Substitutions in a minibinder against RelE

The target is the translation repressor RelE from Bacteroidota, or possibly one domain of it. Its binding site combines an exposed strand edge with a neighbouring helical surface, where hydrophobic side chains lie among lysines and arginines.

Target sequence: MKKRRIEYTVRFKKNLKKFRHMPEKRAKITKAIQILAEGLPIPLSMRPHKLIGDYAGYMELHIEGDLLLIWIELNANNEEIIRLSRIGSHSELFGT

Starting design, a minibinder of 63 residues: NNRDNEIYPFDFDAVFRESRAEFDRRFPGAGDSPAAIATFRLMFFMRLIRVMNRADGDPDDDQ

The two are predicted to dock like this:
């Protein structure tokens, strides 16, 4: 499969650390990152979609129920770049 | 702290390859059963965090 270059925000890393003691969530998060990094089709059950408003240009998927991954896809020099931006509950990410 | 918006690359292929090598060393002949895949994903996650901390110079995580 075509591989993508991966970037992360420091905020994403800090979000991610909360899950290191949660075995089931760790496994699902790792799978989601792998799907994005390897350019695999995102399962429809994860409901991938574009965000609007202040997050215009960003994508969102549901790793599980209320566990969301936010990223943006960029292109430079014929390379696809995935920038992992946020991960957390809807309330944590959007304040709702 | 405005560091939260800083962006760092990480070498997904290297983390994946090194995690696979460690998994194969610790569990020779395990194959790709659901249990093996789950174990590999756990090892990958832990290595990912370690690599990110090293790359962005943040040695002191939430503990």
């Amino acid at each position: 499969m075509k591989k993508r270059r991966i970037e992360y925000t420091v905020r994403f890393k800090k979000n991610l650390k909360k899950f290191r003691h949660m075995p089931e969530k760790r496994a699902k998060i790792t799978k989601a990152i792998q799907i994005l990094a390897e350019g695999l089709p995102i399962p429809l059950s994860m409901r991938p979609h574009k965000l609007i408003g202040d997050y215009a240009g960003y994508m969102e998927l549901h790793i599980e129920g209320d566990l969301l991954l936010i990223w943006i896809e960029l292109n430079a020099n014929n390379e696809e770049i995935i920038r992992l931006s946020r991960i957390g509950s809807h309330s944590e990410l959007f304040g709702t | 702290n405005n560091r939260d918006n800083e962006i760092y690359p990480f070498d997904f292929d290297a983390v994946f390859r090194e995690s696979r090598a460690e998994f194969d060393r610790r569990f020779p002949g395990a194959g790709d059963s659901p249990a093996a895949i789950a174990t590999f994903r756990l090892m990958f996650f832990m290595r990912l965090i370690r690599v990110m901390n090293r790359a962005d110079g943040d040695p002191d995580d939430d503990q």

The binder's short strand pairs with the target's backbone at I6 and Y8. Its first helix lies against target I33, Q34 and A37, and its second helix spans the surface from target K13 to K31. All structures and outcomes here come from computed predictions, and none has been measured. Each round makes its substitutions in the baseline, the best design up to that point.

Round 1. Relative to the baseline, D13H with N53L is predicted to make the design a poorer binder of RelE. In the binder's first helix, H13 trades a salt bridge to target K3 for packing on K3 and A37 and a hydrogen bond to the R4 backbone. In the second helix, N53 hydrogen-bonds to target K13 and K17, whereas leucine lies against L16, K17 and R20, with a backbone hydrogen bond to K13. The lost polar contacts may outweigh the new packing, but neither substitution is isolated. Both are dropped.

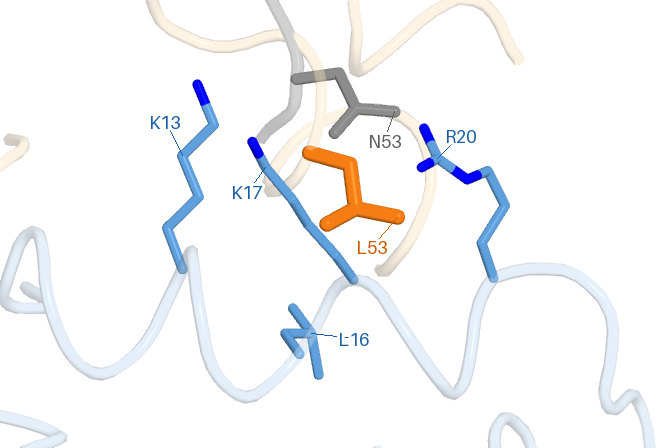
N53L near target K13, L16, K17 and R20, with the old binder laid onto the new pose, the old side chain gray, the new one orange and target residues blue. These views use one predicted model apiece and draw its polar contacts as dashes; a bond that most other predictions lack is treated as absent in the text.

Round 2. The E6D and D13G variant is expected to keep roughly the affinity of the baseline. Binder position 6, in a loop, bonds backbone to backbone with target V10, which the shorter aspartate still does. Glycine at 13 gives up the salt bridge to target K3 and makes no lasting contact, suggesting that this bridge contributes little. The baseline stands.

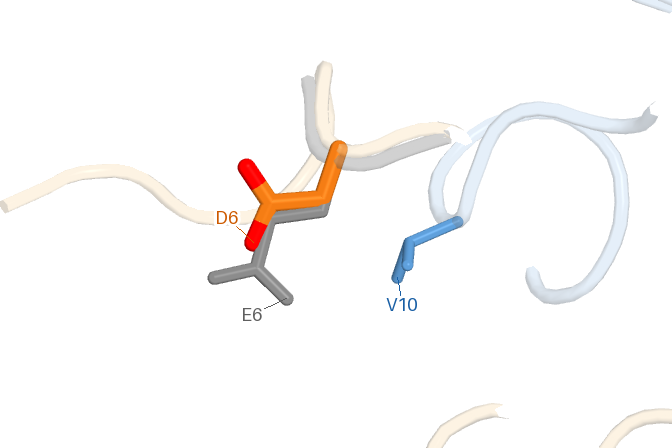
E6D in the binder, beside target V10.

Round 3. With F12E and D56W present, the binder's modelled hold on the target loosens. Binder F12 rests on target I33, Q34, A37 and E38, while glutamate instead meets K3, R5 and I6, forming a salt bridge with K3. Tryptophan at 56 loses the aspartate's bonds to target Y8 and K13 and occupies the patch around L16 and F19 that binder F45 covers in the baseline. The whole binder shifts, so the cost cannot be assigned to one site. Neither substitution is kept.

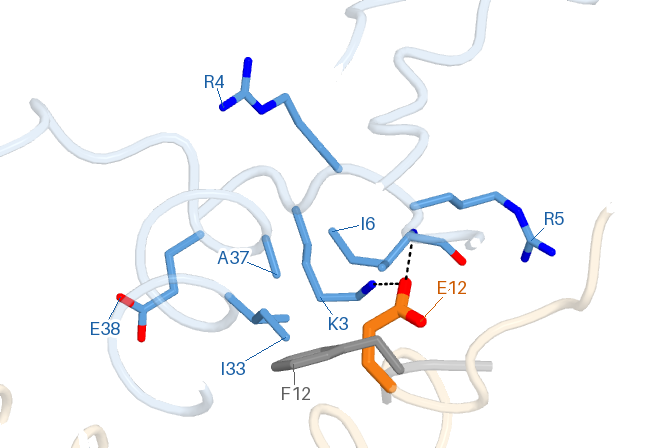
F12E with target K3, R4, R5, I6, I33, A37 and E38.

Round 4. Against RelE, I7V with F10M makes for an essentially unchanged binder in the prediction. Both positions are in the binder's strand. Valine still touches target E7 and R83, and methionine keeps the backbone pairing with target I6 and the packing on I6 and Y8. The strand appears to accept other hydrophobic side chains here, and the baseline stays.

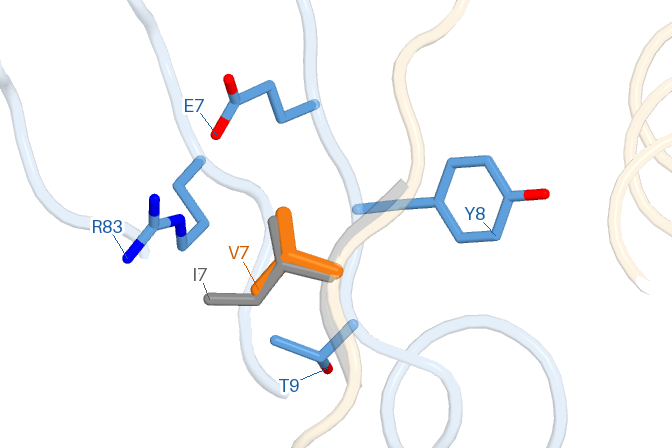
I7V with target E7, Y8, T9 and R83.

Round 5. Following F44Y, the complex shows about the same computed binding. Either ring extends from the binder's second helix onto target T30, and the added hydroxyl finds no hydrogen-bond partner on the target. The salt bridge from binder D13 to target K3 disappears, again without evident cost. The tyrosine is not adopted.

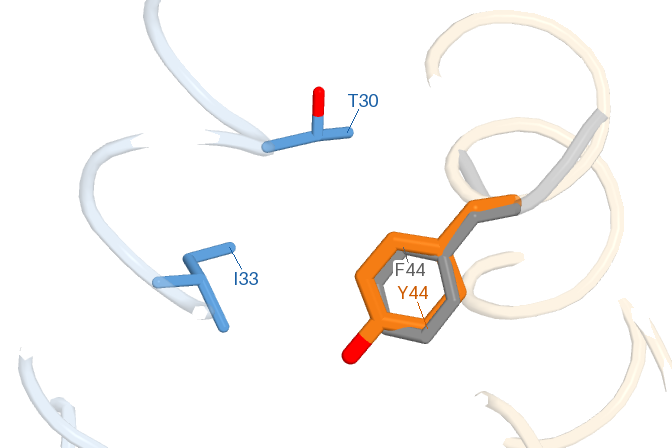
F44Y beside target T30 and I33.

Round 6. Compared with the baseline, M52L with N53E gives a far poorer predicted binder. In the second helix, binder M52 sits against target Y8 and K13, and N53 hydrogen-bonds to target K13 and K17. The variant cannot be placed reliably on the target, so there are no new contacts to interpret. A branched leucine may fit badly where flexible methionine lies, but the glutamate could also be responsible. Both are discarded.

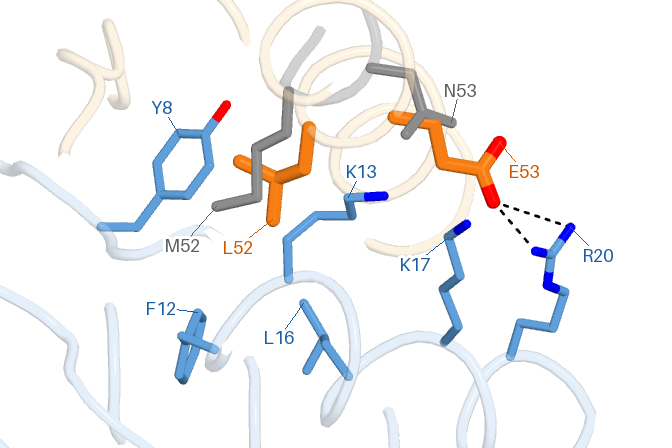
M52L and N53E with target Y8, F12, K13, L16, K17 and R20.

Round 7. The F10V variant is predicted to gain affinity for the target. Valine preserves the backbone pairing with target I6 and the side-chain contacts with target I6 and Y8. Elsewhere, binder R41 moves its packing from target T30 to A27, and binder F45 loses touch with target I29. These contacts do not clearly explain the gain. One possibility is that a compact, beta-branched residue suits this strand better than phenylalanine or methionine. F10V enters the baseline.

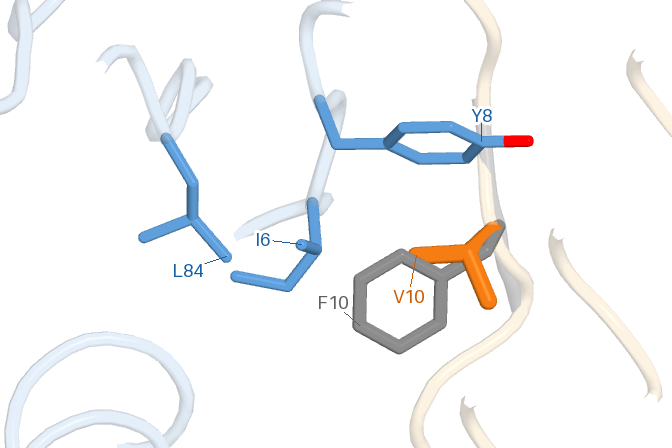
F10V with target I6, Y8 and L84.

Round 8. Once Y8A is present, the binder's hold on RelE is expected to loosen greatly. Binder Y8 pairs its backbone with target Y8 and lays its ring against target Y8 and V10. Alanine keeps the pairing and some contact with that tyrosine but no longer reaches the valine. Binder D56 also loses its contacts with both target residues. Backbone pairing alone thus seems insufficient without a large side chain covering it. The baseline retains tyrosine.

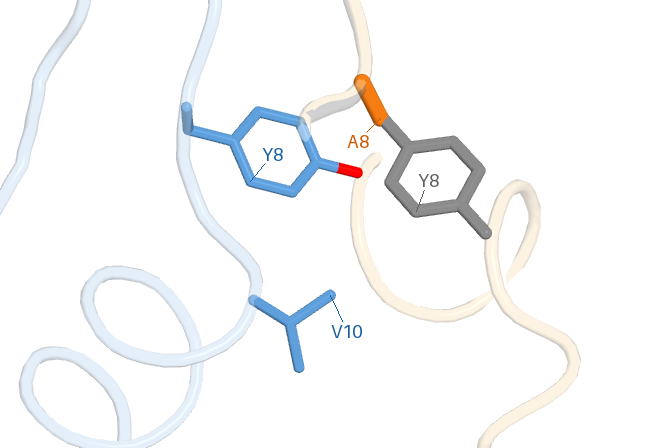
Binder Y8A with target Y8 and V10.

Round 9. Against the target, L42S with D56T makes for a better binder as modelled. Early in the second helix, serine replaces leucine's packing on target R26 with a hydrogen bond, a plausible match for a charged side chain. At the far end, threonine gives up the salt bridge to target K13 and the contacts with target Y8 and V10, but still lies against K13 and hydrogen-bonds to it. Binder R41 also regains contact with target T30. The credit cannot be divided, and both substitutions are carried forward.

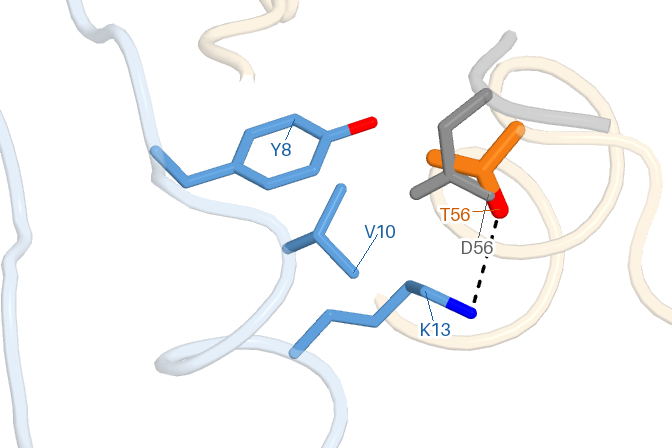
D56T with target Y8, V10 and K13.

Round 10. Following S42D and M52A, predicted binding is severely impaired. In the baseline, binder S42 hydrogen-bonds to target R26, and M52 nestles among target Y8, K13 and L16. No dependable arrangement emerges for the variant. Aspartate could in principle pair with the arginine, whereas alanine cannot fill methionine's space. Together with round 6, this casts suspicion on the loss of M52, although neither round changes it alone. The baseline is unaltered.

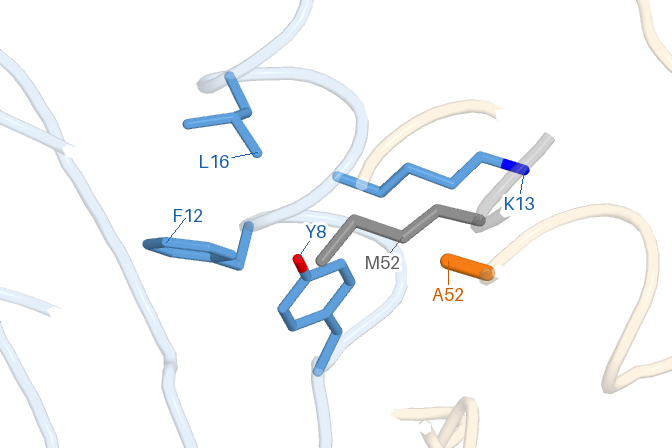
M52A with target Y8, F12, K13 and L16.

Round 11. Relative to the baseline, F44A with I49L is computed to make the design a better binder. Both lie in the second helix. Alanine only grazes target T30, where the ring sat, while binder F16 from the first helix now reaches target T30 and Q34. Position 49 moves its contact from target L16 to K17, and binder M52 adds target F12. Removing the ring may let the helices settle more closely on the target, though the leucine could equally contribute. Both join the baseline.

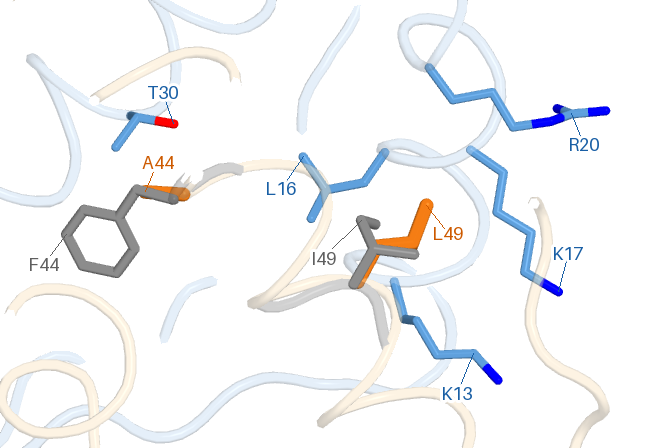
I49L and F44A with target K13, L16, K17, R20 and T30.

Round 12. The R41L and N53L variant is predicted to have about the baseline's affinity. Leucine at 41 still covers target A27, T30 and K31, losing both a hydrogen bond to Q34 and a close approach of like charges at K31. Leucine at 53 swaps a hydrogen bond to target K13 for packing on K13 and K17. N53L is therefore tolerated in this setting, which differs from round 1 in both partner and baseline. Neither change is retained.

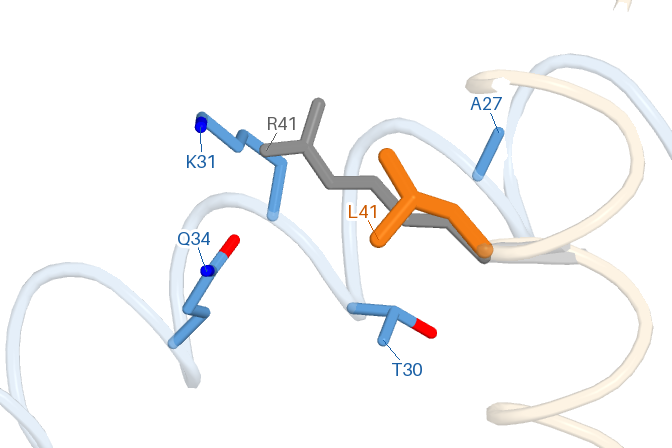
R41L with target A27, T30, K31 and Q34.

Round 13. With D4E and D61V in place, the binder's computed hold stays much the same. In the N-terminal loop, glutamate keeps the salt bridges to target R11 and K14 and the backbone bond to R11, though not the one to target V10. In the C-terminal tail, valine lets go of target K17 and R20, including a salt bridge to K17. Those tail contacts appear dispensable. The baseline stands.

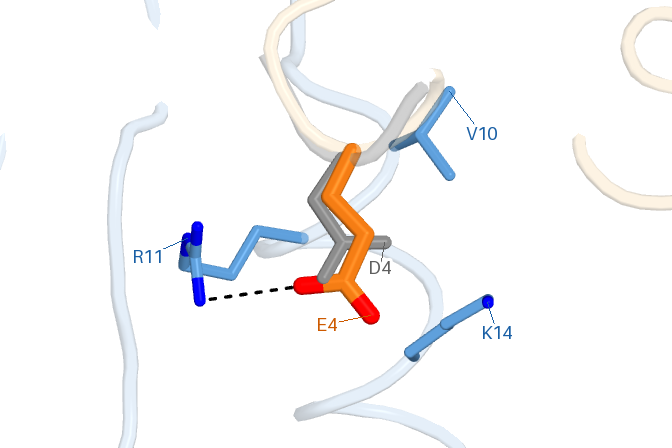
D4E with target V10, R11 and K14.

Round 14. Against RelE, E6Y is expected to make for an equivalent binder. Like glutamate and aspartate before it, tyrosine engages target V10 only through a backbone hydrogen bond, which probably explains why such different side chains fare alike. The baseline keeps E6.

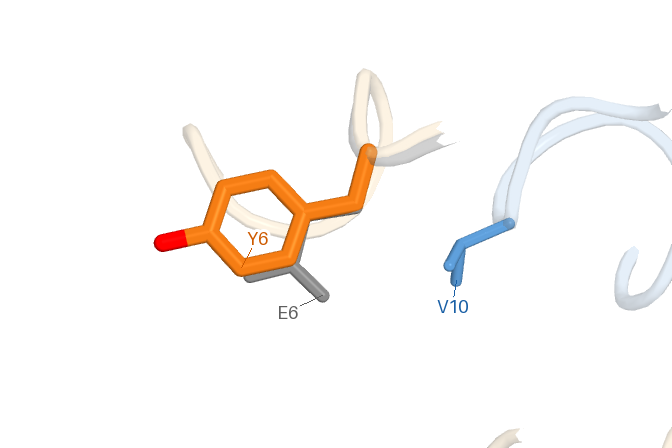
E6Y in the binder, beside target V10.

Round 15. Following Y8V and S42R, the modelled complex shows greatly weakened binding. Valine maintains the strand pairing and still touches target Y8 and V10. Arginine loses serine's hydrogen bonds to target R26 and the P23 backbone, and merely brushes Q34. The binder changes position, with its F12 leaving target I33, Q34 and A37 and its F45 moving onto the latter two. Repulsion from target R26 and loss of the binder's tyrosine ring are both plausible causes. Both substitutions are dropped.

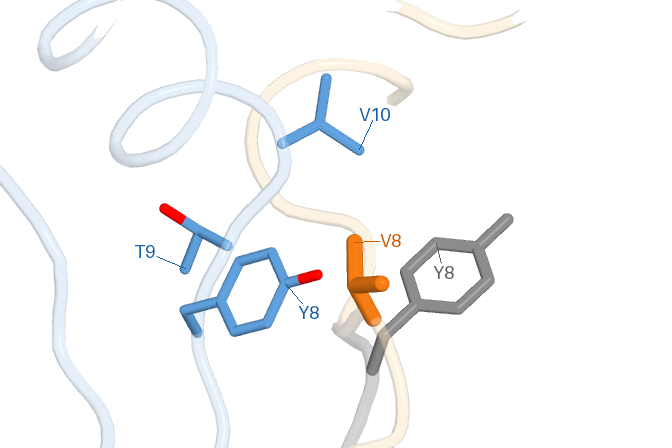
Binder Y8V with target Y8, T9 and V10.

Round 16. Relative to the baseline, R41L alone leaves the design a comparable binder in the prediction. Leucine reproduces the packing on target A27, T30 and K31 and the backbone hydrogen bond to T30. Losing the bond to target Q34 may be offset by relief of repulsion from K31, or neither may matter much. The arginine's useful part seems to be its aliphatic stem. R41 remains in the baseline.

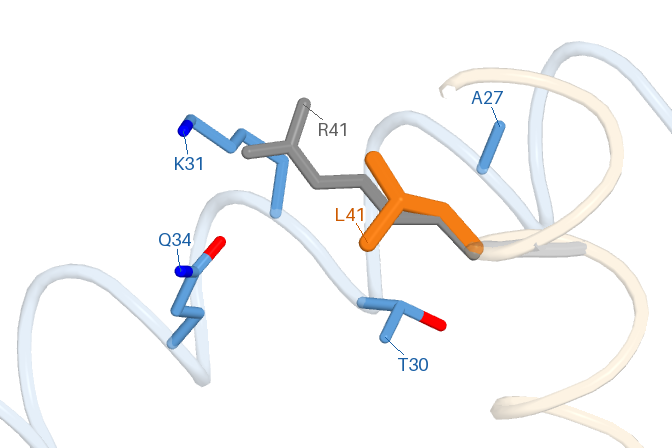
R41L on its own, with target A27, T30, K31 and Q34.

Round 17. The V10E and F45G variant is predicted to lose a great deal of affinity. Glutamate keeps the strand contacts with target I6 and Y8 but brings a charge to a hydrophobic spot. Glycine removes the ring that spans target L16, F19, R20, R26 and I29, leaving only a backbone hydrogen bond to T30, and it may also destabilize the binder's second helix. The emptied patch is a likely cause, though the two changes are not separated. Neither is kept.

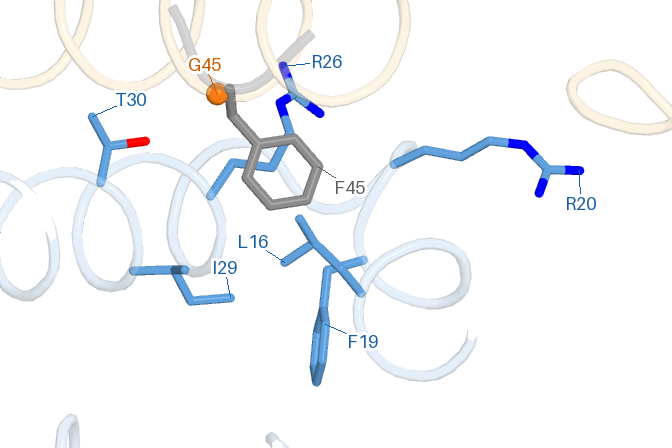
F45G with target L16, F19, R20, R26, I29 and T30.

Round 18. When F16R and D58Y are present, the binder's predicted hold loosens sharply. Binder F16 lies on target T30 and Q34, whereas arginine finds no stable contact. In the tail, tyrosine at 58 exchanges a salt bridge to target K13 for packing on R20. The binder is displaced, and its F12 comes away from target I6, I33 and Q34. Both changes make the binder more positive against a basic surface, which may add to the cost of the lost contacts. Neither is carried forward.

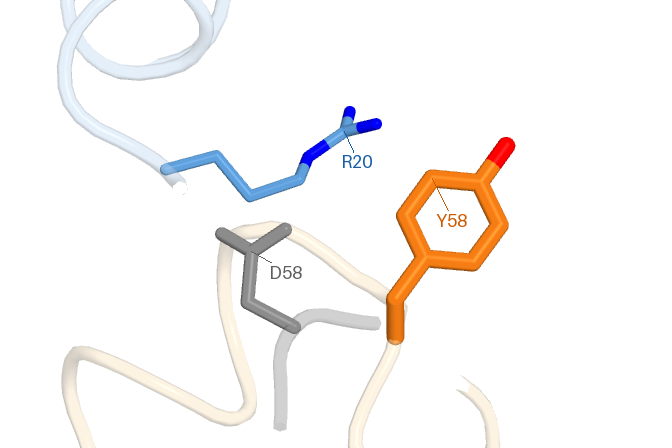
D58Y beside target R20, with the old binder laid onto the new pose.

The best design of the series is the baseline from round 11, carrying F10V, L42S, F44A, I49L and D56T. It is predicted to bind far better than the starting design, and its interface is modelled with confidence.

Final sequence: NNRDNEIYPVDFDAVFRESRAEFDRRFPGAGDSPAAIATFRSMAFMRLLRVMNRATGDPDDDQ

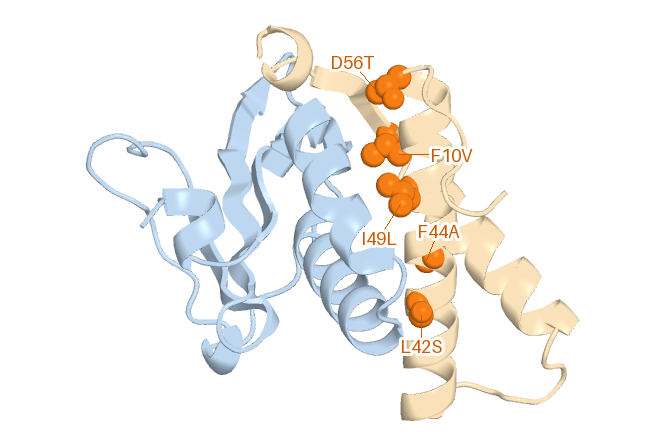
The whole final complex, with the target pale blue, the binder pale orange and the side chains that differ from the start as orange spheres.

The predictions favor a binder that pairs a strand with the target's edge at I6 and Y8 and covers it with suitable side chains. The firmest evidence, from single substitutions, is for tyrosine over alanine at binder position 8 and valine over phenylalanine at 10. On the helical surface, they favor large hydrophobic residues: binder F45 on the patch around target L16, F19 and I29, binder M52 beside target Y8 and F12, and binder F12 and F16 along target T30 to A37. Support for these four comes from paired substitutions, as does the preference for small polar residues at binder 42 and 56, facing target R26 and K13, and for alanine at 44 with leucine at 49.

Acidic residues at binder 4 and 58 complement target R11, K14 and K13, although their necessity is not established. Binder positions 6, 7, 41 and 61 accept the alternatives tried with little predicted effect. The changes to avoid are those that accompany predicted losses: shrinking binder Y8 or F45, replacing M52, putting charges at the hydrophobic positions 10, 12 and 16, placing tryptophan at 56, or setting an arginine at 42 opposite target R26.